The target is a SnoaL-like domain-containing protein.

Target sequence: MHDFVEHALELLLKHDMAGFAGLWAEDGVLEFPFAGPGYPKRVEGRDAIREYLRDYPNLLDIREVTAKTVHETTDPGVVVVEFTVAGVVVATQKPYELSYIAVITVEGGEIRTYRDYWSPLAAAEVIGGVEELTAAFTGGDRG

Starting binder sequence: QSKYEITVKEAIVVQRFFIKKQNGDDDDDDDDDDNFAKAILKRYKKDYGINGLIHLLAFFFFP

Predicted complex (target, then binder):
């Protein structure tokens, strides 16, 4: 499990989103347990996950994994990963840091499920100017 | 069933529009994808308000 996690994080650091999505089984699932109301709580299938992740590096330029703890569980196919990434917010070119928890089920060397946990409040602060973002969309109604 | 639930495809459209807006891309043309993204965001905001919209936008932060 440690080597699998290390490889996965290396793909993120390379901005290889297609390769990262390739770690899922063809019918594997990405889940968002902290998703807000009305947002999808899961993305089903490797192809859909690849499309979903494609443009992520254009939002956050991940440059470093600053902390990583891998917790093996009593289920040999399930691992819990705590990790922190640092890099640059593309829009502002300012440094950022975000921490995540991933609960990953691996079967036959492929991801069956990936539960992705992070603080939406921390993410909103990293973007900066949450008011500017909401204003751009609240005032965008031409009618 | 009165509340809007965004599909994965719609989430991708909104994500790409958000990234374009944030990066200051000069293509502010009213193309079909931009108009579609704006319609999604307006409908989402109608059901979930400003606070819901903030959570939606912050949720694009998958590592």
């Amino acid at each position: 499990m440690h080597d699998f996690v290390e490889h996965a994080l290396e793909l993120l650091l390379k901005h290889d989103m297609a390769g990262f999505a390739g770690l899922w089984a063809e019918d594997g699932v990405l889940e968002f347990p902290f998703a807000g109301p009305g947002y999808p709580k899961r993305v089903e299938g490797r192809d859909a996950i690849r499309e979903y992740l494609r443009d992520y590096p254009n939002l956050l330029d991940i440059r470093e994994v600053t902390a990583k703890t891998v917790h093996e569980t009593t289920d040999p196919g399930v691992v819990v990963v705590e990790f922190t990434v640092a890099g640059v917010v593309v829009a502002t070119q300012k440094p950022y840091e975000l921490s995540y928890i991933a609960v990953i089920t691996v079967e036959g060397g492929e991801i069956r499920t990936y539960r992705d946990y992070w603080s939406p409040l921390a993410a909103a602060e990293v973007i900066g100017g949450v008011e500017e973002l909401t204003a751009a969309f609240t005032g965008g109604d031409r009618g | 069933q009165s509340k809007y639930e965004i599909t994965v495809k719609e989430a991708i459209v909104v994500q790409r529009f958000f990234i374009k807006k944030q990066n200051g891309d000069d293509d502010d043309d009213d193309d079909d994808d931009d108009n579609f993204a704006k319609a999604i965001l307006k409908r989402y905001k109608k059901d979930y308000g400003i606070n819901g919209l903030i959570h939606l936008l912050a949720f694009f932060f998958f590592p």

Every structure and binding outcome here is a prediction, with no measurement behind it.

## Design 1: F59P/F60P

In the binder's third helix, F59 nestles among target F32, F34, A35, Y39 and W118, while F60 only grazes the target. What happens when both become proline?

Result: The design ranks lower than the starting sequence, which remains the parent. The binder shifts, leaving P59 with glancing contacts and P60 against target F32, Y39 and W118. Proline lacks a backbone NH, so the pair probably distorts the helix.

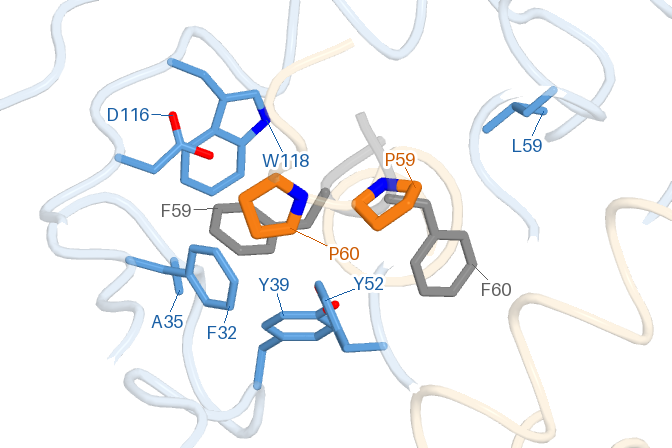
F59P/F60P near target F32, Y39 and W118, with old side chains in gray, new ones in orange and target residues in blue. Here and below, any dashes link polar atoms that lie close in one sampled model; the text counts only contacts that most of the models share.

## Design 2: Q22M/P63I

Binder Q22, in the first helix, touches target A91 and L133, and the terminal P63 rests on target F83 and Y100. How do methionine and isoleucine compare?

Result: The pair is predicted to strengthen binding, and this becomes the parent sequence. M22 meets target A91 and I127. I63 keeps proline's partners, adds target L12, Y56 and I62, and hydrogen-bonds through its backbone to target Y114 and D116. A better fit in this largely hydrophobic pocket is plausible, though either mutation could contribute.

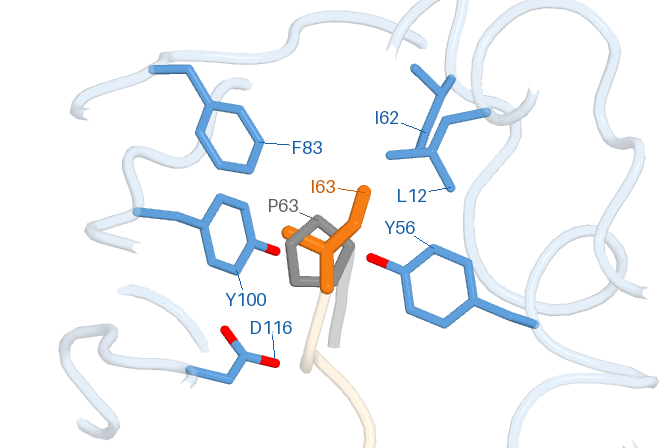
P63I among target L12, Y56, I62, F83, Y100 and D116.

## Design 3: I54N/F59P

In the third helix, binder I54 contacts target V130 and L133, while F59 occupies the aromatic patch around target Y39. Do asparagine and proline suit these sites?

Result: By the model, this design is less likely to bind. N54 retains only target V130, and P59 only target Y39 and W118. Both replacements are poor helix formers, which may matter more than the lost contacts.

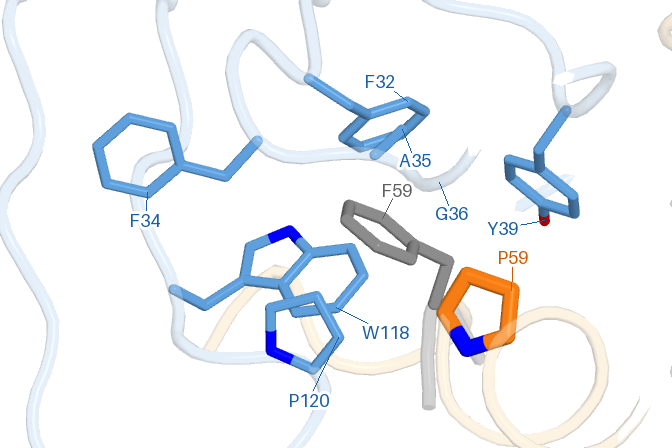
F59P beside target F32, F34, Y39 and W118.

## Design 4: R16I/F18Y

On the first helix, binder R16 forms salt bridges with target E51 and D55, and F18 lies against target L59, L133 and F137. What comes of removing the charge and adding a hydroxyl?

Result: Predicted binding weakens. Y18 hydrogen-bonds to the backbone of target I127 and G128, but I16 only brushes target R54 and D55. Losing the salt bridges may outweigh the new bonds.

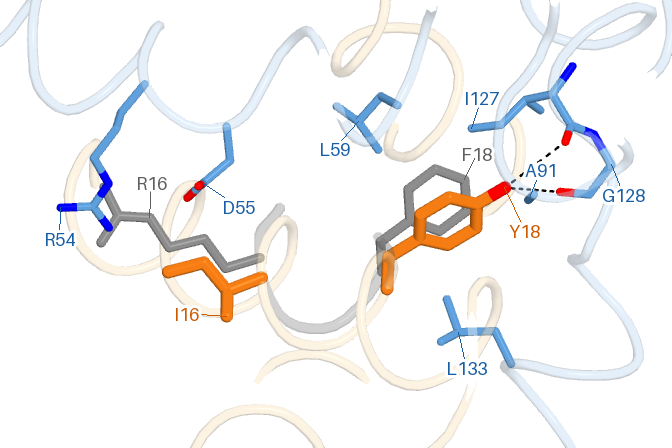
R16I/F18Y with target R54, D55, I127 and G128.

## Design 5: R16F/F62N

Binder R16 pairs with the target's acidic E51 and D55, while F62, in the tail, contacts target F32, Y52, L53, Y56 and W118. Can phenylalanine and asparagine take their places?

Result: The design ranks far lower. The model cannot place the binder reliably, so there are no new contacts to interpret. Removing salt bridges while putting an amide in a hydrophobic site is a possible cause.

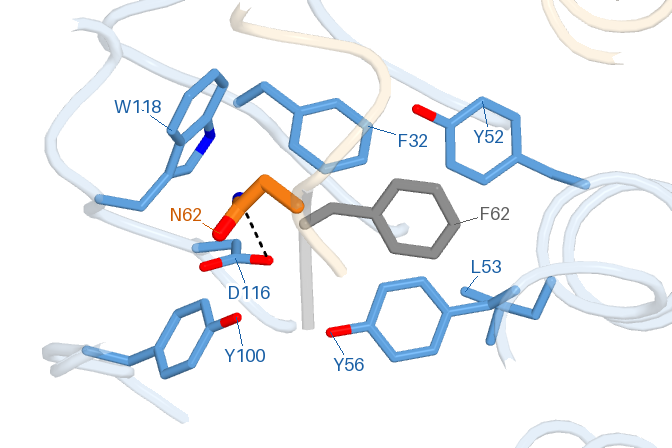
F62N with target F32, Y52, Y56 and W118.

## Design 6: T7W/I19W

Binder T7, in the opening loop, skims target P40, and I19, in the first helix, sits against target D55, N58 and L59. What does tryptophan do at both positions?

Result: Binding becomes much less likely, by the model, and no dependable arrangement emerges. The bulky ring may not fit where I19 sits, although the contacts cannot settle this.

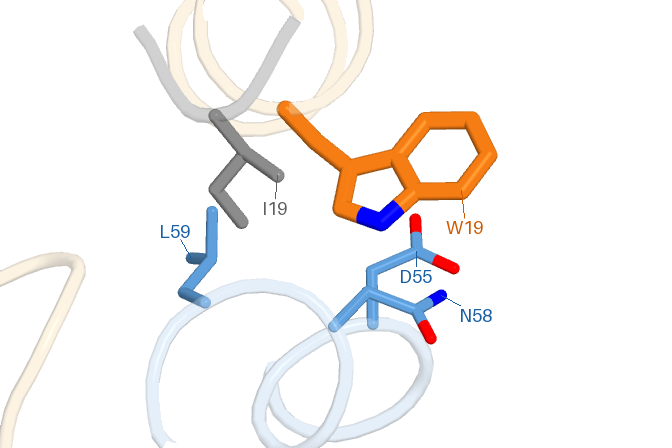
I19W with target D55, N58 and L59.

## Design 7: Q15T/R16E

Binder Q15 hydrogen-bonds to the backbone of target Y52. Its neighbor R16 bridges target E51 and D55 but also lies near the target's positive R54. How does shortening one and reversing the other's charge play out?

Result: It ranks below the parent sequence. T15 has no lasting contact, and E16 pairs with target R54 while sitting close to the negative D55. On balance, this patch seems to prefer a positive partner.

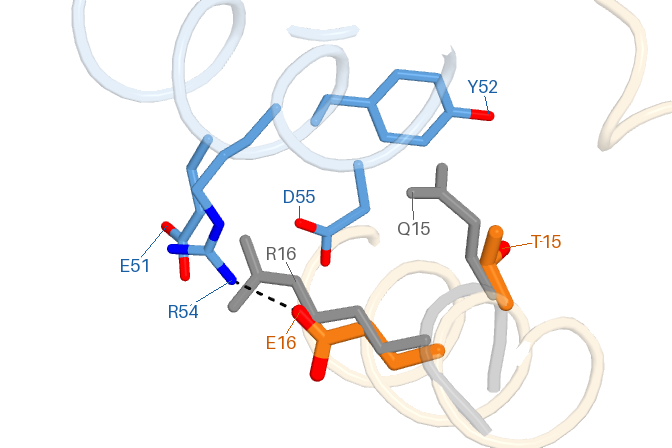
Q15T/R16E near target E51, Y52, R54 and D55.

## Design 8: A11I/F18E

In the first helix, binder A11 touches target Y39 and P40, and F18 meets target L59, L133 and F137. What if the alanine grows and the ring becomes an acid?

Result: The mutations are predicted to weaken binding. I11 adds target Y52, but E18 makes no stable contact, probably because a carboxylate is ill suited to that hydrophobic surface.

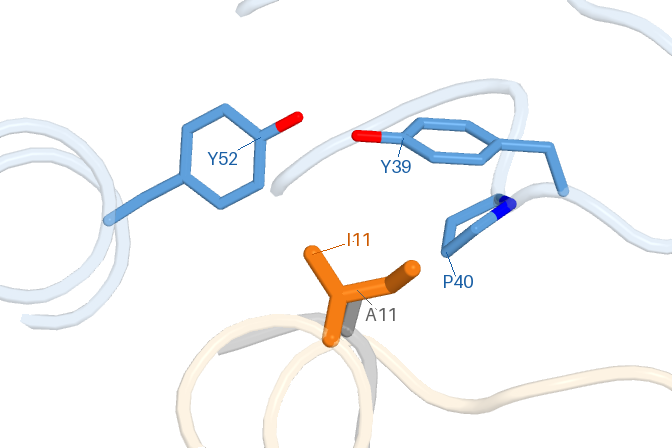
A11I beside target Y39, P40 and Y52.

## Design 9: Y44F/L56I

Binder Y44, in the second helix, touches target G38 and hydrogen-bonds to the backbone of target P37. L56, in the third, leans on target Y39. Do two conservative swaps matter?

Result: The ranking is essentially unchanged, and the parent sequence stays. F44 and I56 still meet target G38 and Y39 respectively, and the lost hydrogen bond appears dispensable.

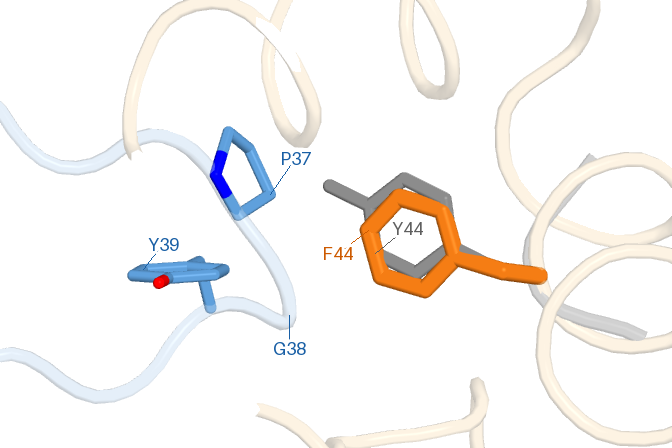
Y44F next to target P37, G38 and Y39.

## Design 10: K45E/L56V

Binder K45, in the second helix, just reaches target T138, while L56 contacts target Y39. What follows from a charge reversal and a shorter branched side chain?

Result: This design ranks lower. V56 keeps its partner and E45 meets target F137, which binder F17 and F18 no longer touch. That rearrangement, or valine's weak preference for helices, could be responsible.

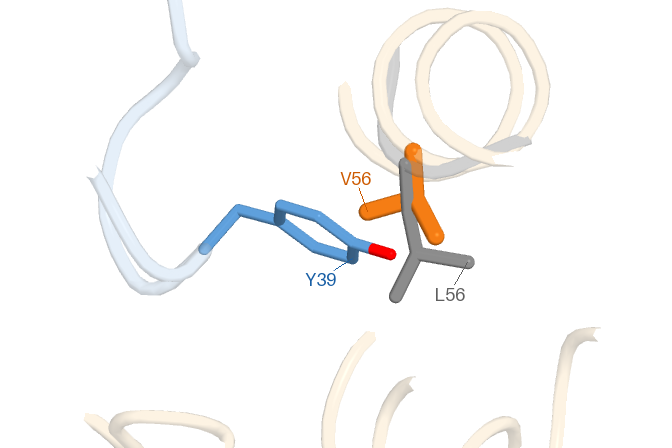
L56V beside target Y39.

## Design 11: L56I/L57F

In the third helix, binder L56 faces target Y39, and L57 faces target L133 and F137. Does the shape of these hydrophobic residues matter?

Result: Predicted binding holds about level, and neither mutation is kept. I56 retains its contact, while F57 trades target L133 for T134. Both sites seem to tolerate some reshaping.

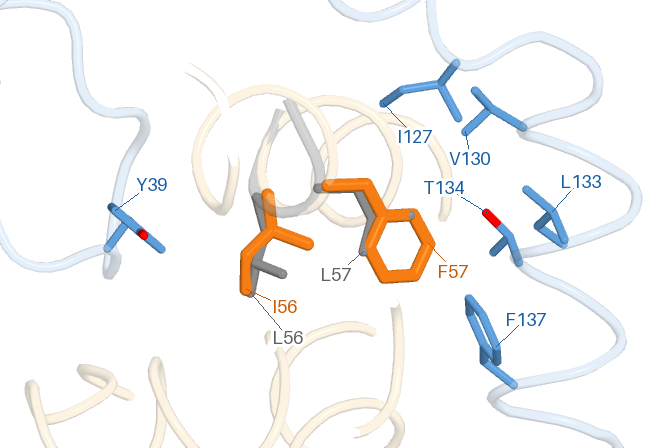
L56I/L57F with target Y39, L133, T134 and F137.

## Design 12: I6M/F62V

Binder I6, in the opening loop, touches target P40 and shares a backbone hydrogen bond with target G38. F62 sits among target F32, Y52, L53, Y56 and W118. How do methionine and valine fare?

Result: The design ranks alongside the parent sequence, which is retained. M6 preserves the backbone bond and adds target Y39, while V62 gives up target Y56 and W118. A ring at binder position 62 looks optional.

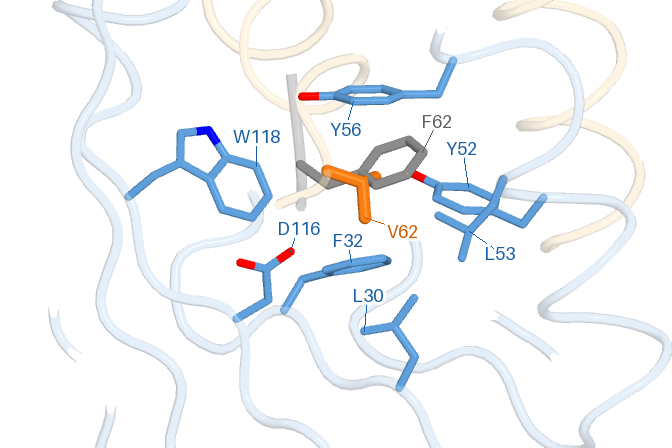
F62V among target F32, Y52, L53, Y56 and W118.

## Design 13: K42R/F61A

Binder K42, in the second helix, has no consistent partner. F61, ending the third, contacts target L59, L60, L98, A123, V126 and I127. What do arginine and alanine do here?

Result: By the model, binding is more likely, making this the new parent sequence. R42 lies against target F137 and hydrogen-bonds to its backbone. A61 loses the ring's contacts but keeps a backbone hydrogen bond to target Y100. The gain may reflect the arginine's grip, reduced crowding, or both.

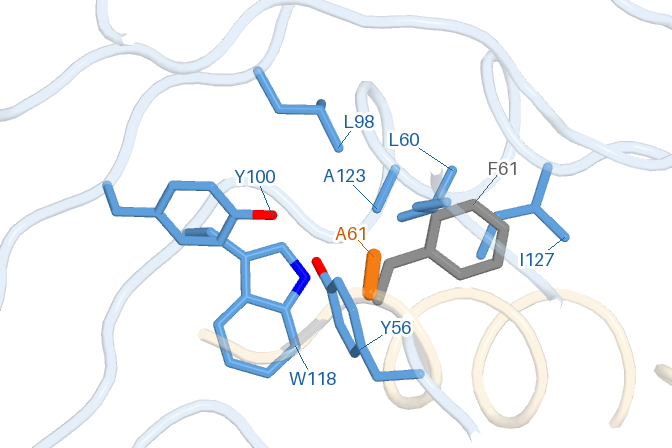
F61A with target L60, L98, Y100, A123 and I127.

## Design 14: K38Y/I63S

Binder K38, in the second helix, touches target F137, and I63 tucks against target L12, Y56, F83 and Y100. What is the effect of tyrosine and serine?

Result: Predicted binding weakens sharply. Y38 still meets target F137, whereas S63 only skims target Y56 and D116, and its backbone hydrogen bonds are gone. Vacating the hydrophobic pocket is the likelier cause.

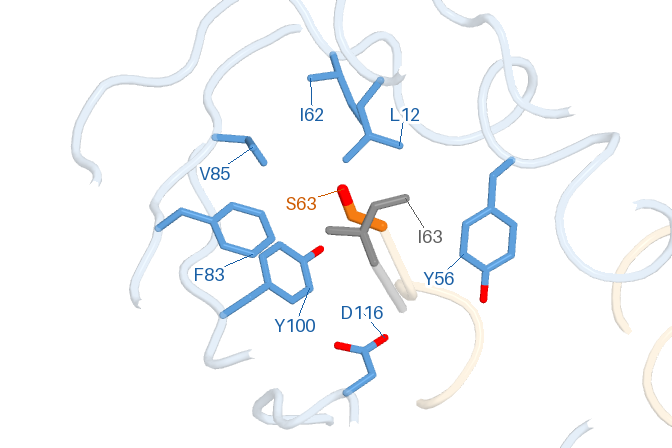
I63S with target L12, Y56, F83, Y100 and D116.

## Design 15: Y4H/Q15M

In the parent sequence, loop residue Y4 lightly touches target G38, and Q15 grazes target Y52 and D55. Do histidine and methionine change the picture?

Result: The ranking hardly moves, so the parent sequence stands. H4 has no regular partner, and M15 settles against target Y52. Neither position appears decisive.

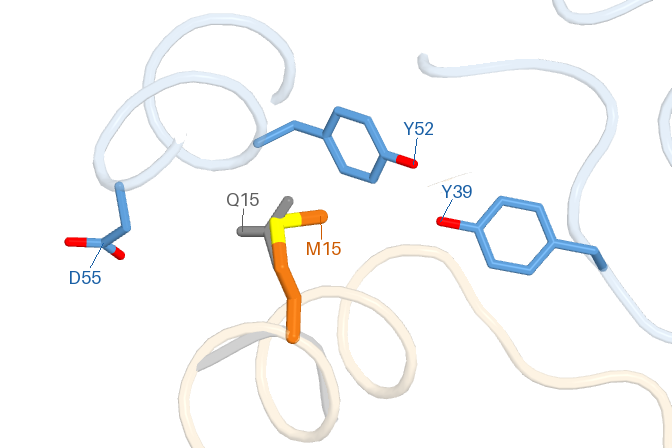
Q15M near target Y39, Y52 and D55.

## Design 16: F59L/F62Y

Binder F59 and F62 both contact target F32 and W118, with F59 also reaching target Y39 and F62 target Y52. What if one shrinks and the other gains a hydroxyl?

Result: The model finds binding about equally likely, and the mutations are not carried forward. Binder L59 keeps target A35, Y39 and W118, while Y62 adds a hydrogen bond to the backbone of target Y52. The effects may be small or may cancel.

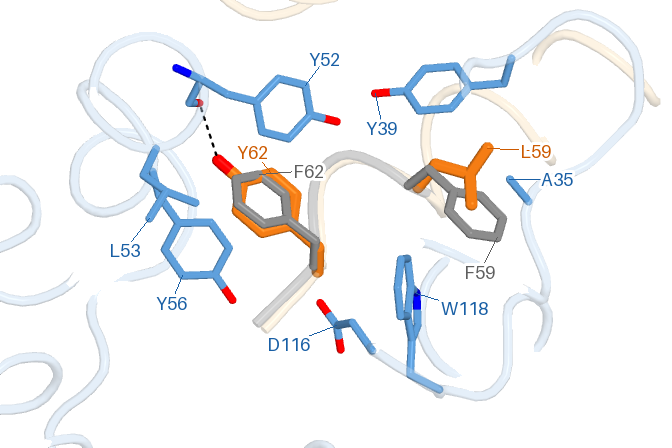
F59L/F62Y with target A35, Y39, Y52 and W118.

## Design 17: F59A/A61L

Binder F59 fills the patch around target F32, Y39 and W118, while A61 offers only its backbone bond to target Y100. What does moving bulk from one to the other do?

Result: There is no clear change in rank, and the parent sequence remains. A59 touches only target Y39, and L61 recovers the contacts that F61 once made. Hydrophobic contact gained at one site may offset any cost at the other.

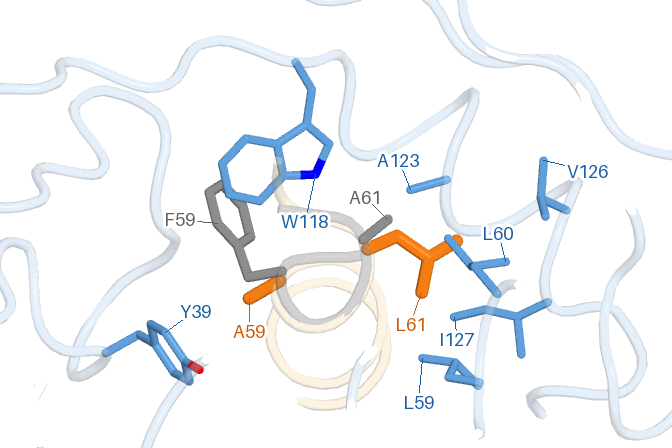
F59A/A61L with target Y39, L59, L60, W118 and I127.

## Design 18: F59A/F62A

Between them, binder F59 and F62 touch many target aromatics, including F32, F34, Y39, Y52, Y56 and W118. What happens when both become alanine?

Result: The design ranks higher, and both mutations are kept. A59 contacts target Y39, and A62 target F32 and W118. Binder H55 gains target G36, and binder F60 gains target Y39. Smaller side chains may let the helix seat more comfortably, but contacts alone do not explain the gain.

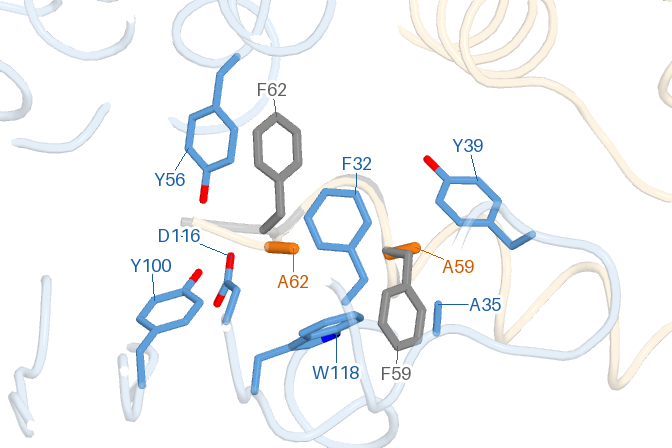
F59A/F62A with target F32, Y39, Y56 and W118.

## What the predictions favor

Design 18 is the best overall. It carries Q22M/K42R/F59A/F61A/F62A/P63I, ranks far above the starting sequence and has a confidently predicted interface.

Final binder sequence: QSKYEITVKEAIVVQRFFIKKMNGDDDDDDDDDDNFAKAILRRYKKDYGINGLIHLLAAFAAI

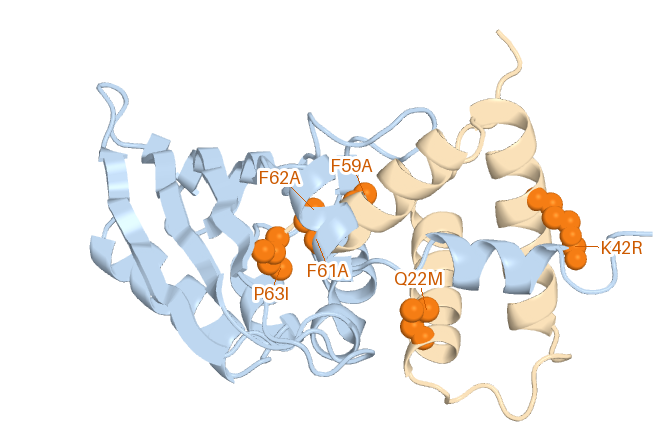
The final complex, with the target in pale blue, the binder in pale orange and side chains that differ from the start as orange spheres.

The predictions favor a hydrophobic anchor at binder position 63, where isoleucine reaches target L12, Y56, F83 and Y100 and its backbone bonds to target Y114 and D116. Just before it, alanines at 59, 61 and 62 serve well, even though larger residues touch more of the target.

Along the binder's first helix, they favor a positive R16 facing target E51 and D55, a hydrophobic F18 against target L59 and L133, and the moderately sized I19 and M22. On the second helix, R42 engages target F137 and D141. Because mutations come in pairs, each of these preferences is an inference.

The changes to avoid, by the model, are proline in the third helix, loss of the positive charge at 16, an acid at 18, tryptophans at 7 and 19 together, and small polar residues at 62 or 63.